# Fitting a minibinder to a plant RING protein

A tryptophan sits on a helix of our target, a RING-type E3 ubiquitin transferase from Erythranthe guttata, in a binding site made mostly of loops. A 94-residue minibinder lays two helices across this site, and both touch the tryptophan.

The target sequence: MVPTAERSIEVLKKVSVDSRRDMLSTDCCSVCLEDFSGRGDCEEELSLLSMPCSHIFHGDCIKTWLRTSHYCPLCRFEMPLAR

The starting binder: NPPLSESEQRKIIFYRIEFSKAAREFKREVKRKGRDEKLIREAKRLNRKIVNAILNGKSIKSLKEIMREFYEFLEKNGISEDLARKILELIKMQ

Here is the predicted structure of the unmutated complex.
């Protein structure tokens, strides 16, 4: 897999559970399969990130993924490649 | 591990996307049907396993082995025949 450019990872849009409660209360991060509204061991509740394709993940999950792959884990959207 | 071709990478992402959809639907089905939520723990384990396999550069064959684990789990527990059929179709793809 080809990783995503680090600069593009660092500027992913932050998303708050409170700001999108209707959308996020019944959904989960596809990387870990844990609910957005209450990942039990997560102290980083404010670390939801949105891909440019609008798919949402836990920040730690999507950052780890993008350091290996430039594809969205949930669709075929492609991030800028690492050099 | 040798670098993956662009064709192999696109196929891996396809399997990842389809597995992810199935795992999320399974989670919804368990909750909707009021089944034992311990079943969701196995789906989480397998989802983590396939993500880790991808991150470690494992082959499509390795991904299919994980999908077969999920298929057997789905068959054993009977939550959704439709999901089991979908996973089996993914395993059978070239």
């Amino acid at each position: 897999m080809v990783p995503t450019a680090e600069r593009s990872i660092e500027v992913l849009k932050k998303v708050s559970v409170d700001s999108r409660r209707d959308m996020l209360s019944t959904d989960c991060c596809s990387v870990c399969l844990e609910d957005f509204s209450g990942r039990g061991d997560c102290e980083e509740e404010l670390s939801l990130l949105s891909m440019p394709c609008s798919h949402i993940f836990h920040g730690d999950c999507i950052k780890t993924w993008l350091r290996t792959s430039h594809y969205c884990p949930l669709c075929r959207f492609e991030m800028p490649l690492a050099r | 591990n040798p670098p993956l071709s662009e064709s192999e990478q696109r196929k891996i992402i396809f399997y990842r996307i389809e597995f992810s959809k199935a795992a999320r639907e399974f989670k919804r089905e368990v909750k909707r049907k009021g089944r034992d939520e311990k079943l969701i723990r196995e789906a989480k384990r397998l989802n983590r396993k396939i993500v880790n396999a991808i991150l470690n550069g494992k082959s499509i064959k390795s991904l299919k082995e994980i999908m077969r684990e999920f298929y057997e789990f789905l068959e054993k527990n009977g939550i959704s025949e439709d999901l089991a059929r979908k996973i089996l179709e993914l395993i059978k793809m070239q």

Each round makes one edit to the running best, the design that has fared best so far. All structures and binding effects here are computed predictions, not measurements from a lab.

## Around the target's Trp65

We begin with N47H. The binder's Asn47, on its second helix, hydrogen bonds to the backbone of the target's Ser30 and Val31. With this edit, predicted binding suffers.

Histidine keeps both hydrogen bonds and adds contact with the target's Leu33, but the binder's Val51 comes away from the target's Trp65. The bulkier ring may nudge the second helix out of place. Asn47 stays.

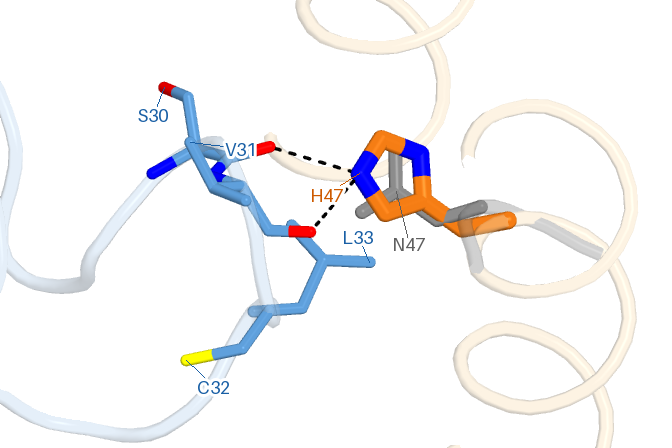
N47H beside the target's Ser30, Val31 and Leu33, with the old side chain in gray, the new one in orange and target residues in blue. Dashes in these pictures mark polar contacts in a single prediction; a bond that most other predictions lack is treated as absent in the text.

Next is I13Y, on the first helix, where the binder's Ile13 nestles against the target's Met1, Trp65 and Tyr71. The computed outcome is a decline in binding.

Tyrosine retains those partners, reaches the target's Arg76 and hydrogen bonds to its Ser69. However, the binder's Gln9 leaves the target's Met1, and its Arg10 loses a salt bridge to the target's Glu78. Making room for the ring seems to cost more than the new contacts repay, and the edit is dropped.

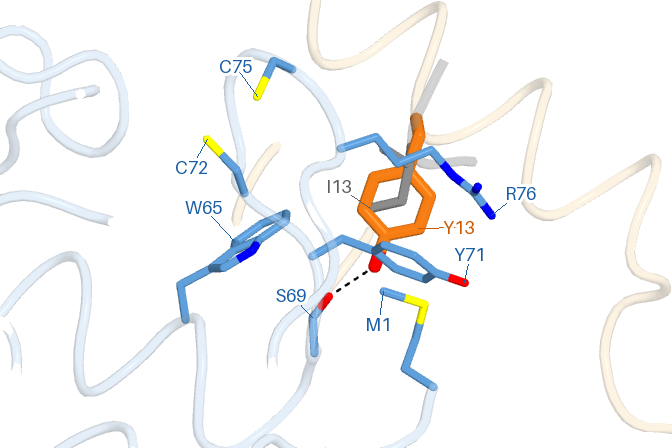
I13Y among the target's Met1, Trp65, Ser69, Tyr71 and Arg76.

R16Q replaces a first-helix arginine that leans on the target's Trp65 and hydrogen bonds to the backbone of its Ser30. Introducing it raises the binder's predicted affinity.

Glutamine still touches Trp65, and now also rests on the target's Pro73 and hydrogen bonds to its backbone. The binder's Gln9 and Arg10 gain contact with the target's Tyr71, although its Arg24 gives up contacts, including a salt bridge to the target's Asp27. The shorter, neutral side chain probably lets this part of the helix settle more snugly. R16Q joins the running best.

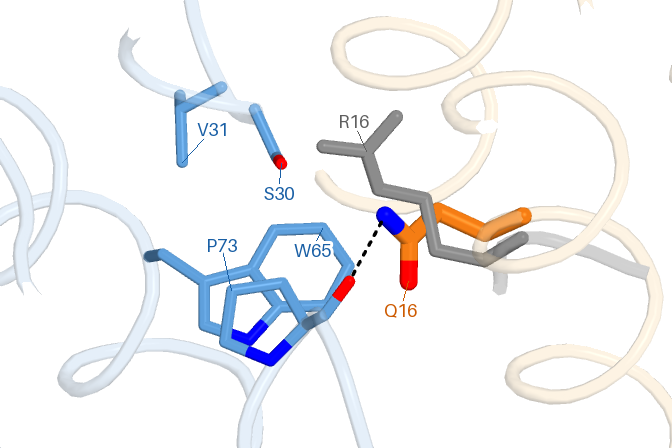
R16Q with the target's Ser30, Val31, Trp65 and Pro73.

I13F returns to the binder's Ile13, which now touches the target's Arg76 as well as Met1, Trp65 and Tyr71. This variant is predicted to bind far more loosely than the running best.

Phenylalanine trades Arg76 for the target's Ser69. Meanwhile the binder's Gln9 loses its hold on the target's Val2 and Tyr71, and its Ile17 parts from the target's Pro73. As with tyrosine, an aromatic ring here appears to unsettle its neighbors, so isoleucine remains.

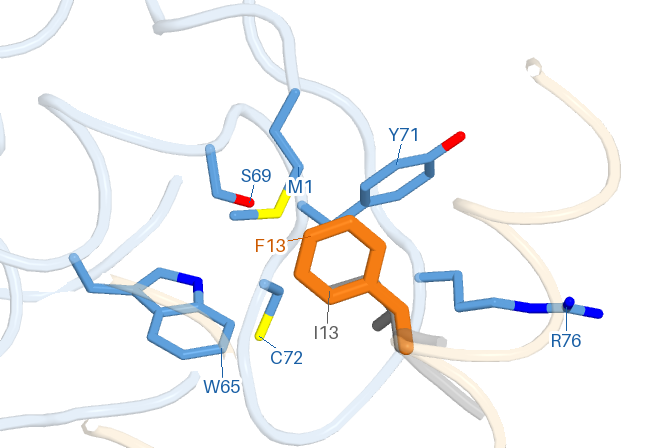
I13F surrounded by the target's Met1, Trp65, Ser69, Tyr71 and Arg76.

On the second helix, I54D changes an isoleucine that lies against the target's Trp65. The resulting complex is expected to be far looser than with the running best.

Aspartate finds no lasting partner, and the binder's Gln9 and Arg10 both lose the target's Tyr71. A charged carboxylate prefers water to the greasy surface of a tryptophan, which likely explains the loss. The edit is discarded.

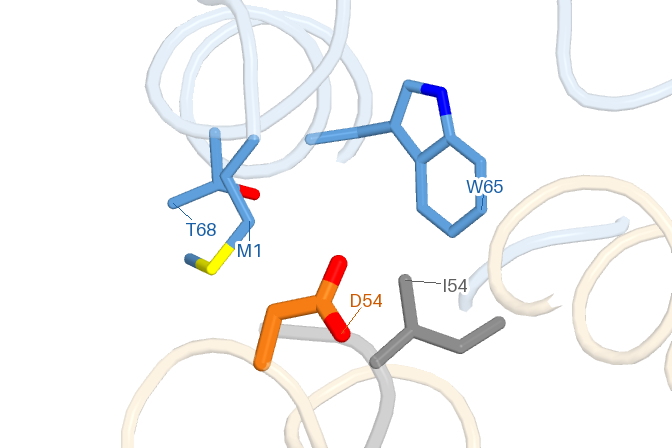
I54D near the target's Met1, Trp65 and Thr68.

## Between the target's Leu33 and Trp65

A43K puts a long, charged lysine on the second helix, where the binder's Ala43 only grazes the target's Leu33. Set against the running best, the variant ranks far lower for predicted binding.

The complex cannot be modelled reliably, so there are no new contacts to interpret. One possibility is that there is too little room here for lysine. Alanine is retained.

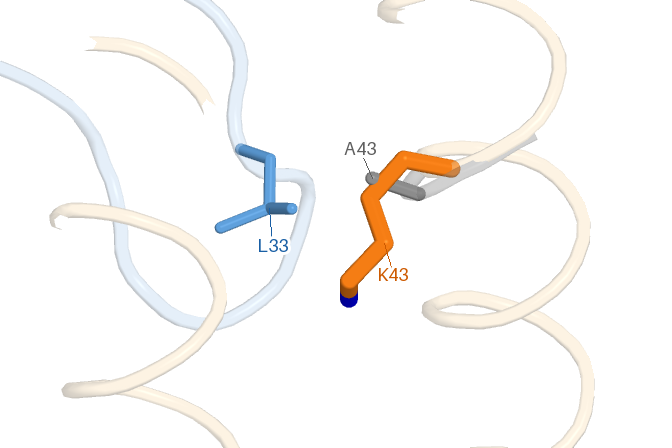
A43K, laid onto the earlier design's pose, beside the target's Leu33.

I54V takes one carbon from the binder's Ile54, which rests on the target's Trp65. Here, predicted binding improves.

Valine keeps the Trp65 contact. Farther off, the binder's Arg24 regains the target's Asp27 and Ser30, while its Gln9 loses a hydrogen bond to the backbone of the target's Val2. Together with the aspartate result, this suggests that the position needs a hydrophobic group, and that a compact one lets the binder seat better. The running best now carries R16Q/I54V.

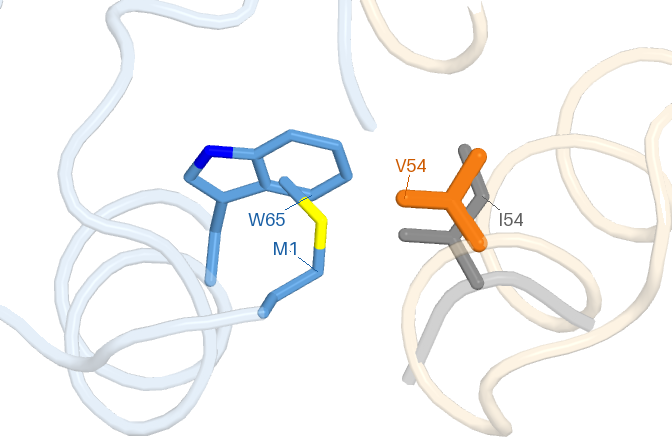
I54V with the target's Met1 and Trp65.

Q16N shortens the binder's Gln16, which touches the target's Trp65 and Pro73 and hydrogen bonds to the proline's backbone. The change brings a decline in modelled binding.

Asparagine holds on to Trp65 but loses Pro73 altogether. The binder's Ser20 gains a hydrogen bond to the target's Ser30 as its Arg24 loses one. Asparagine offers the same amide as glutamine, so the likely problem is reach. Gln16 is kept.

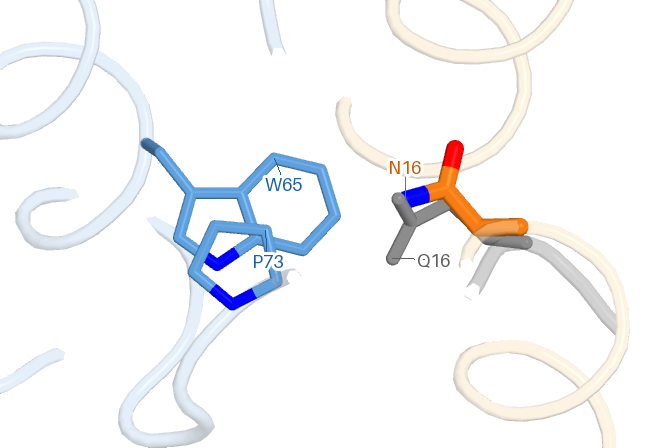
Q16N next to the target's Trp65 and Pro73.

One helical turn along, S20D alters a binder serine that just brushes the target's Ser30 and Leu33. Introducing aspartate sharply lowers predicted affinity.

The new side chain sits against Ser30 and hydrogen bonds to it, but the binder's Arg24 shifts toward the target's Thr26, leaving Asp27 and Leu33. A negative charge so close to the arginine may compete with its salt bridge across the interface. Serine stays.

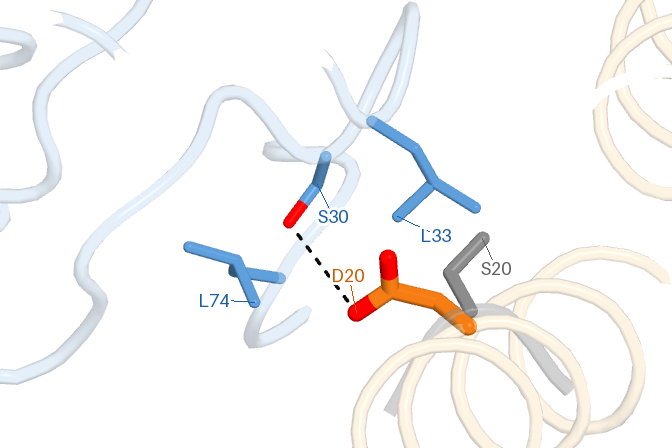
S20D with the target's Ser30, Leu33 and Leu74.

## The rim by the target's Met1 and Cys32

L4M falls in the loop before the binder's first helix, where Leu4 makes only glancing contact with the target's Met1. In predicted binding, it is about level with the running best.

Methionine forms no stable contact, so presumably little is gained or lost. The edit is not carried forward.

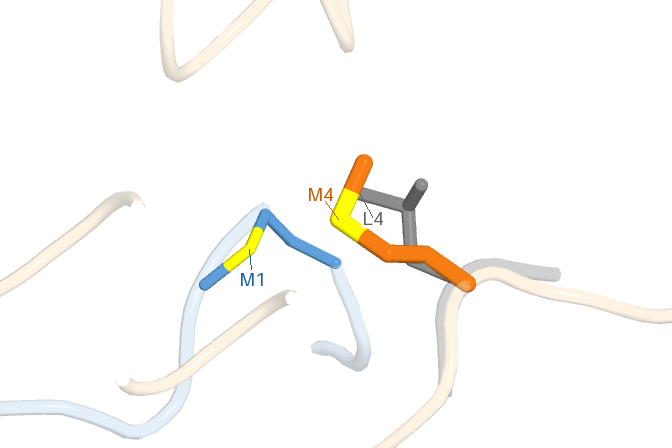
L4M near the target's Met1.

R48E reverses the charge of the binder's Arg48, a second-helix residue that skims the target's Cys32. The modelled complex is about as tight as with the running best.

Glutamate has no settled partner on the target. This position probably faces mostly water, where either charge is comfortable. The running best is unchanged.

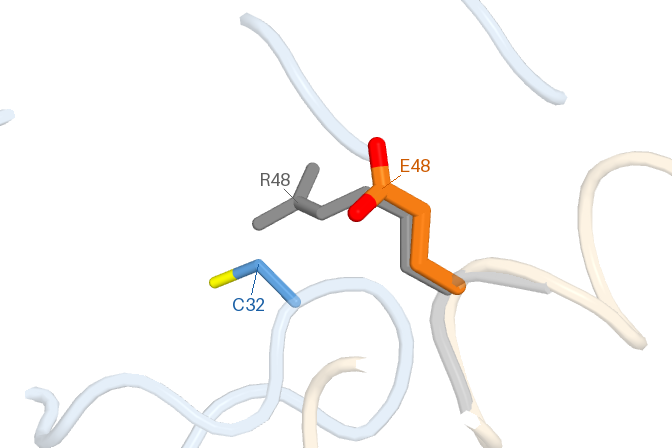
R48E near the target's Cys32.

## The target loop from Tyr71 to Arg76

Q16Y places an aromatic ring where the binder's Gln16 spans the target's Trp65 and Pro73 and hydrogen bonds to the latter's backbone. Compared with the running best, the variant ranks lower for computed binding.

Tyrosine touches both residues, but its hydrogen bond goes to the backbone of the target's Ser30, as the original arginine's did. The binder's Arg24 also loses its polar links to the target's Asp27 and Ser30. Of the side chains tried here, only glutamine bonds to Pro73, a plausible source of its advantage. It stays.

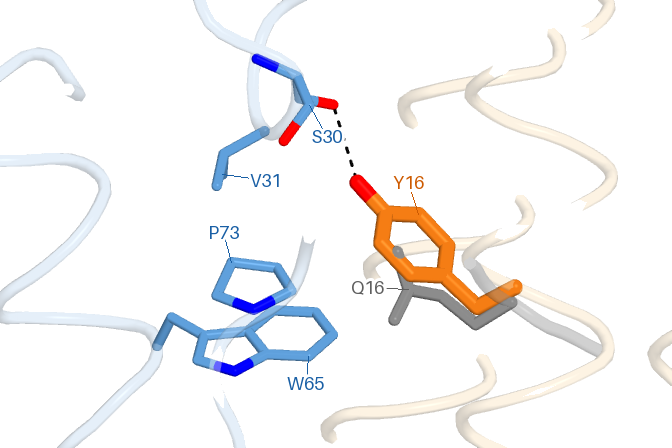
Q16Y among the target's Ser30, Val31, Trp65 and Pro73.

I13E brings a charge to the spot where the binder's Ile13 meets the target's Met1, Trp65, Tyr71 and Arg76. With this edit, binding is predicted to suffer.

Glutamate forms a salt bridge with Arg76 and keeps Tyr71, but abandons Met1 and Trp65. Some contacts appear elsewhere, while the binder's Arg10 loses Tyr71 and a backbone hydrogen bond with Arg76. The charge pair apparently cannot replace isoleucine's hydrophobic fit, and the edit is set aside.

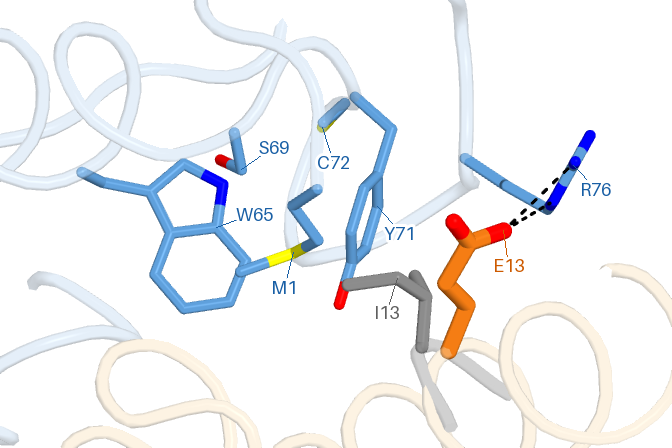
I13E with the target's Met1, Trp65, Tyr71 and Arg76.

## The rim and the target's leucines

R48N swaps the binder's Arg48, in faint contact with the target's Cys32, for a small neutral amide. The predicted outcome is essentially no change in binding.

Asparagine only brushes the target's Val31 and Cys32. Positive, negative and neutral side chains fare alike, suggesting that the interface asks little of this position. Arg48 remains.

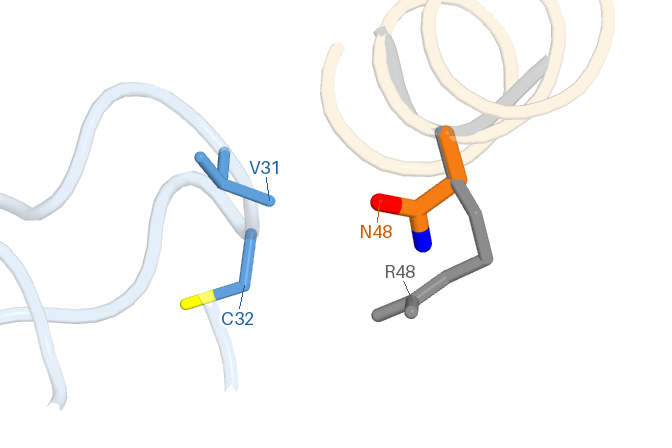
R48N beside the target's Val31 and Cys32.

L4D makes an acid of the binder's Leu4, which scarcely reaches the target's Met1. Introducing it leaves the expected affinity about where it was.

Like methionine, aspartate makes no lasting contact, so this loop position likely lies outside the working interface. Leucine is left in place.

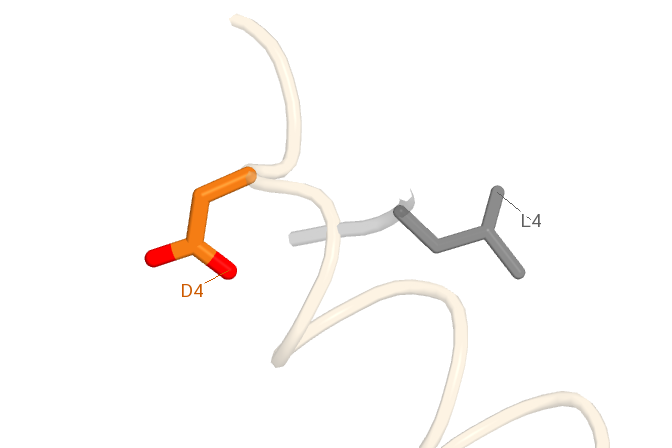
L4D, with the old binder laid onto the new pose and no target residue close enough to draw.

A23V enlarges a first-helix alanine that sits against the target's Leu33. The variant is predicted to be a looser binder than the running best.

Valine still touches Leu33, but salt bridges break between the binder's Arg24 and the target's Asp27, and between the binder's Lys31 and the target's Asp35. The branched side chain may wedge this end of the helix away from the acidic loop. Ala23 stays.

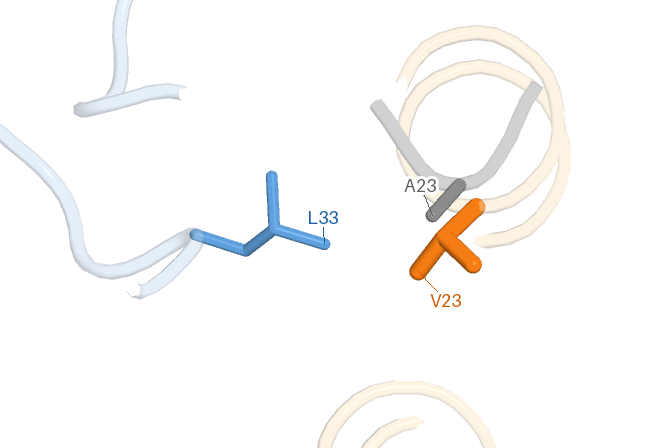
A23V against the target's Leu33.

K21N shortens a first-helix lysine that lies along the target's Leu74. The complex is expected to be about as tight as with the running best.

Asparagine hardly reaches Leu74, and the binder's Arg24 loses its salt bridge to the target's Asp27. The contacts do not explain why this costs so little, and they caution against blaming earlier declines on that bridge alone. The edit is not adopted.

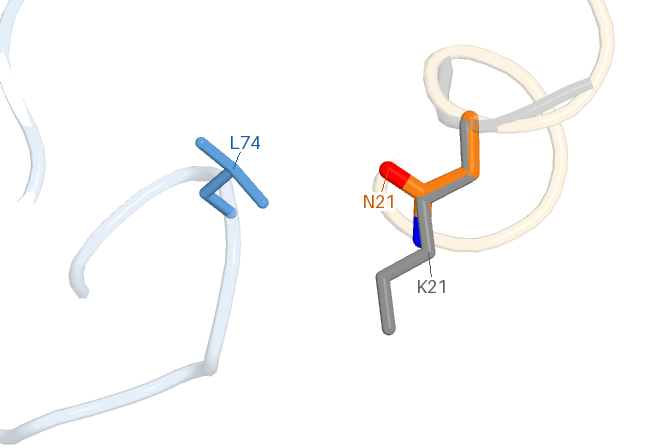
K21N beside the target's Leu74.

## The whole interface

The best design overall is R16Q/I54V. It is predicted to bind far better than the starting binder, and its interface is modelled with confidence.

Its sequence: NPPLSESEQRKIIFYQIEFSKAAREFKREVKRKGRDEKLIREAKRLNRKIVNAVLNGKSIKSLKEIMREFYEFLEKNGISEDLARKILELIKMQ

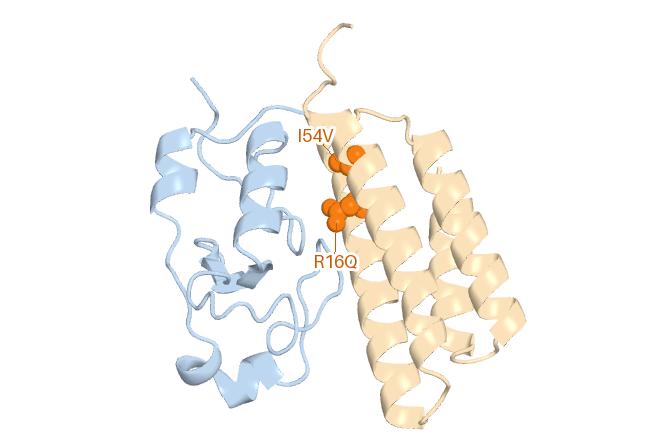
The final complex, with the target in pale blue, the binder in pale orange and the R16Q/I54V side chains as orange spheres.

What does this target want from a binder? The predictions favor compact hydrophobic side chains around its Trp65: isoleucine at binder position 13 and valine at 54, alongside the binder's Val51 and Leu55, which were never varied. At position 16 they favor glutamine, whose length appears suited to touching Trp65 while hydrogen bonding to the backbone of the target's Pro73.

Along the target loop from Asp27 to Asp35, they favor keeping the binder's Ser20, Ala23 and Ala43 small and uncharged, with Asn47 bonding to the loop's backbone. In the model, the binder's Arg24, Lys27, Lys31 and Lys44 pair with this loop's acids, and its Arg10 pairs with the target's Glu78, though none of these was edited directly. Binder positions 4, 21 and 48 tolerate the substitutions tried.

The predictions argue against aromatic rings at 13 and 16, a shortened amide at 16, acids at 13, 20 and 54, and extra bulk at 23, 43 and 47. Several of those edits add a hydrogen bond or salt bridge and still weaken predicted binding, so weigh each new contact against what the rest of the interface gives up.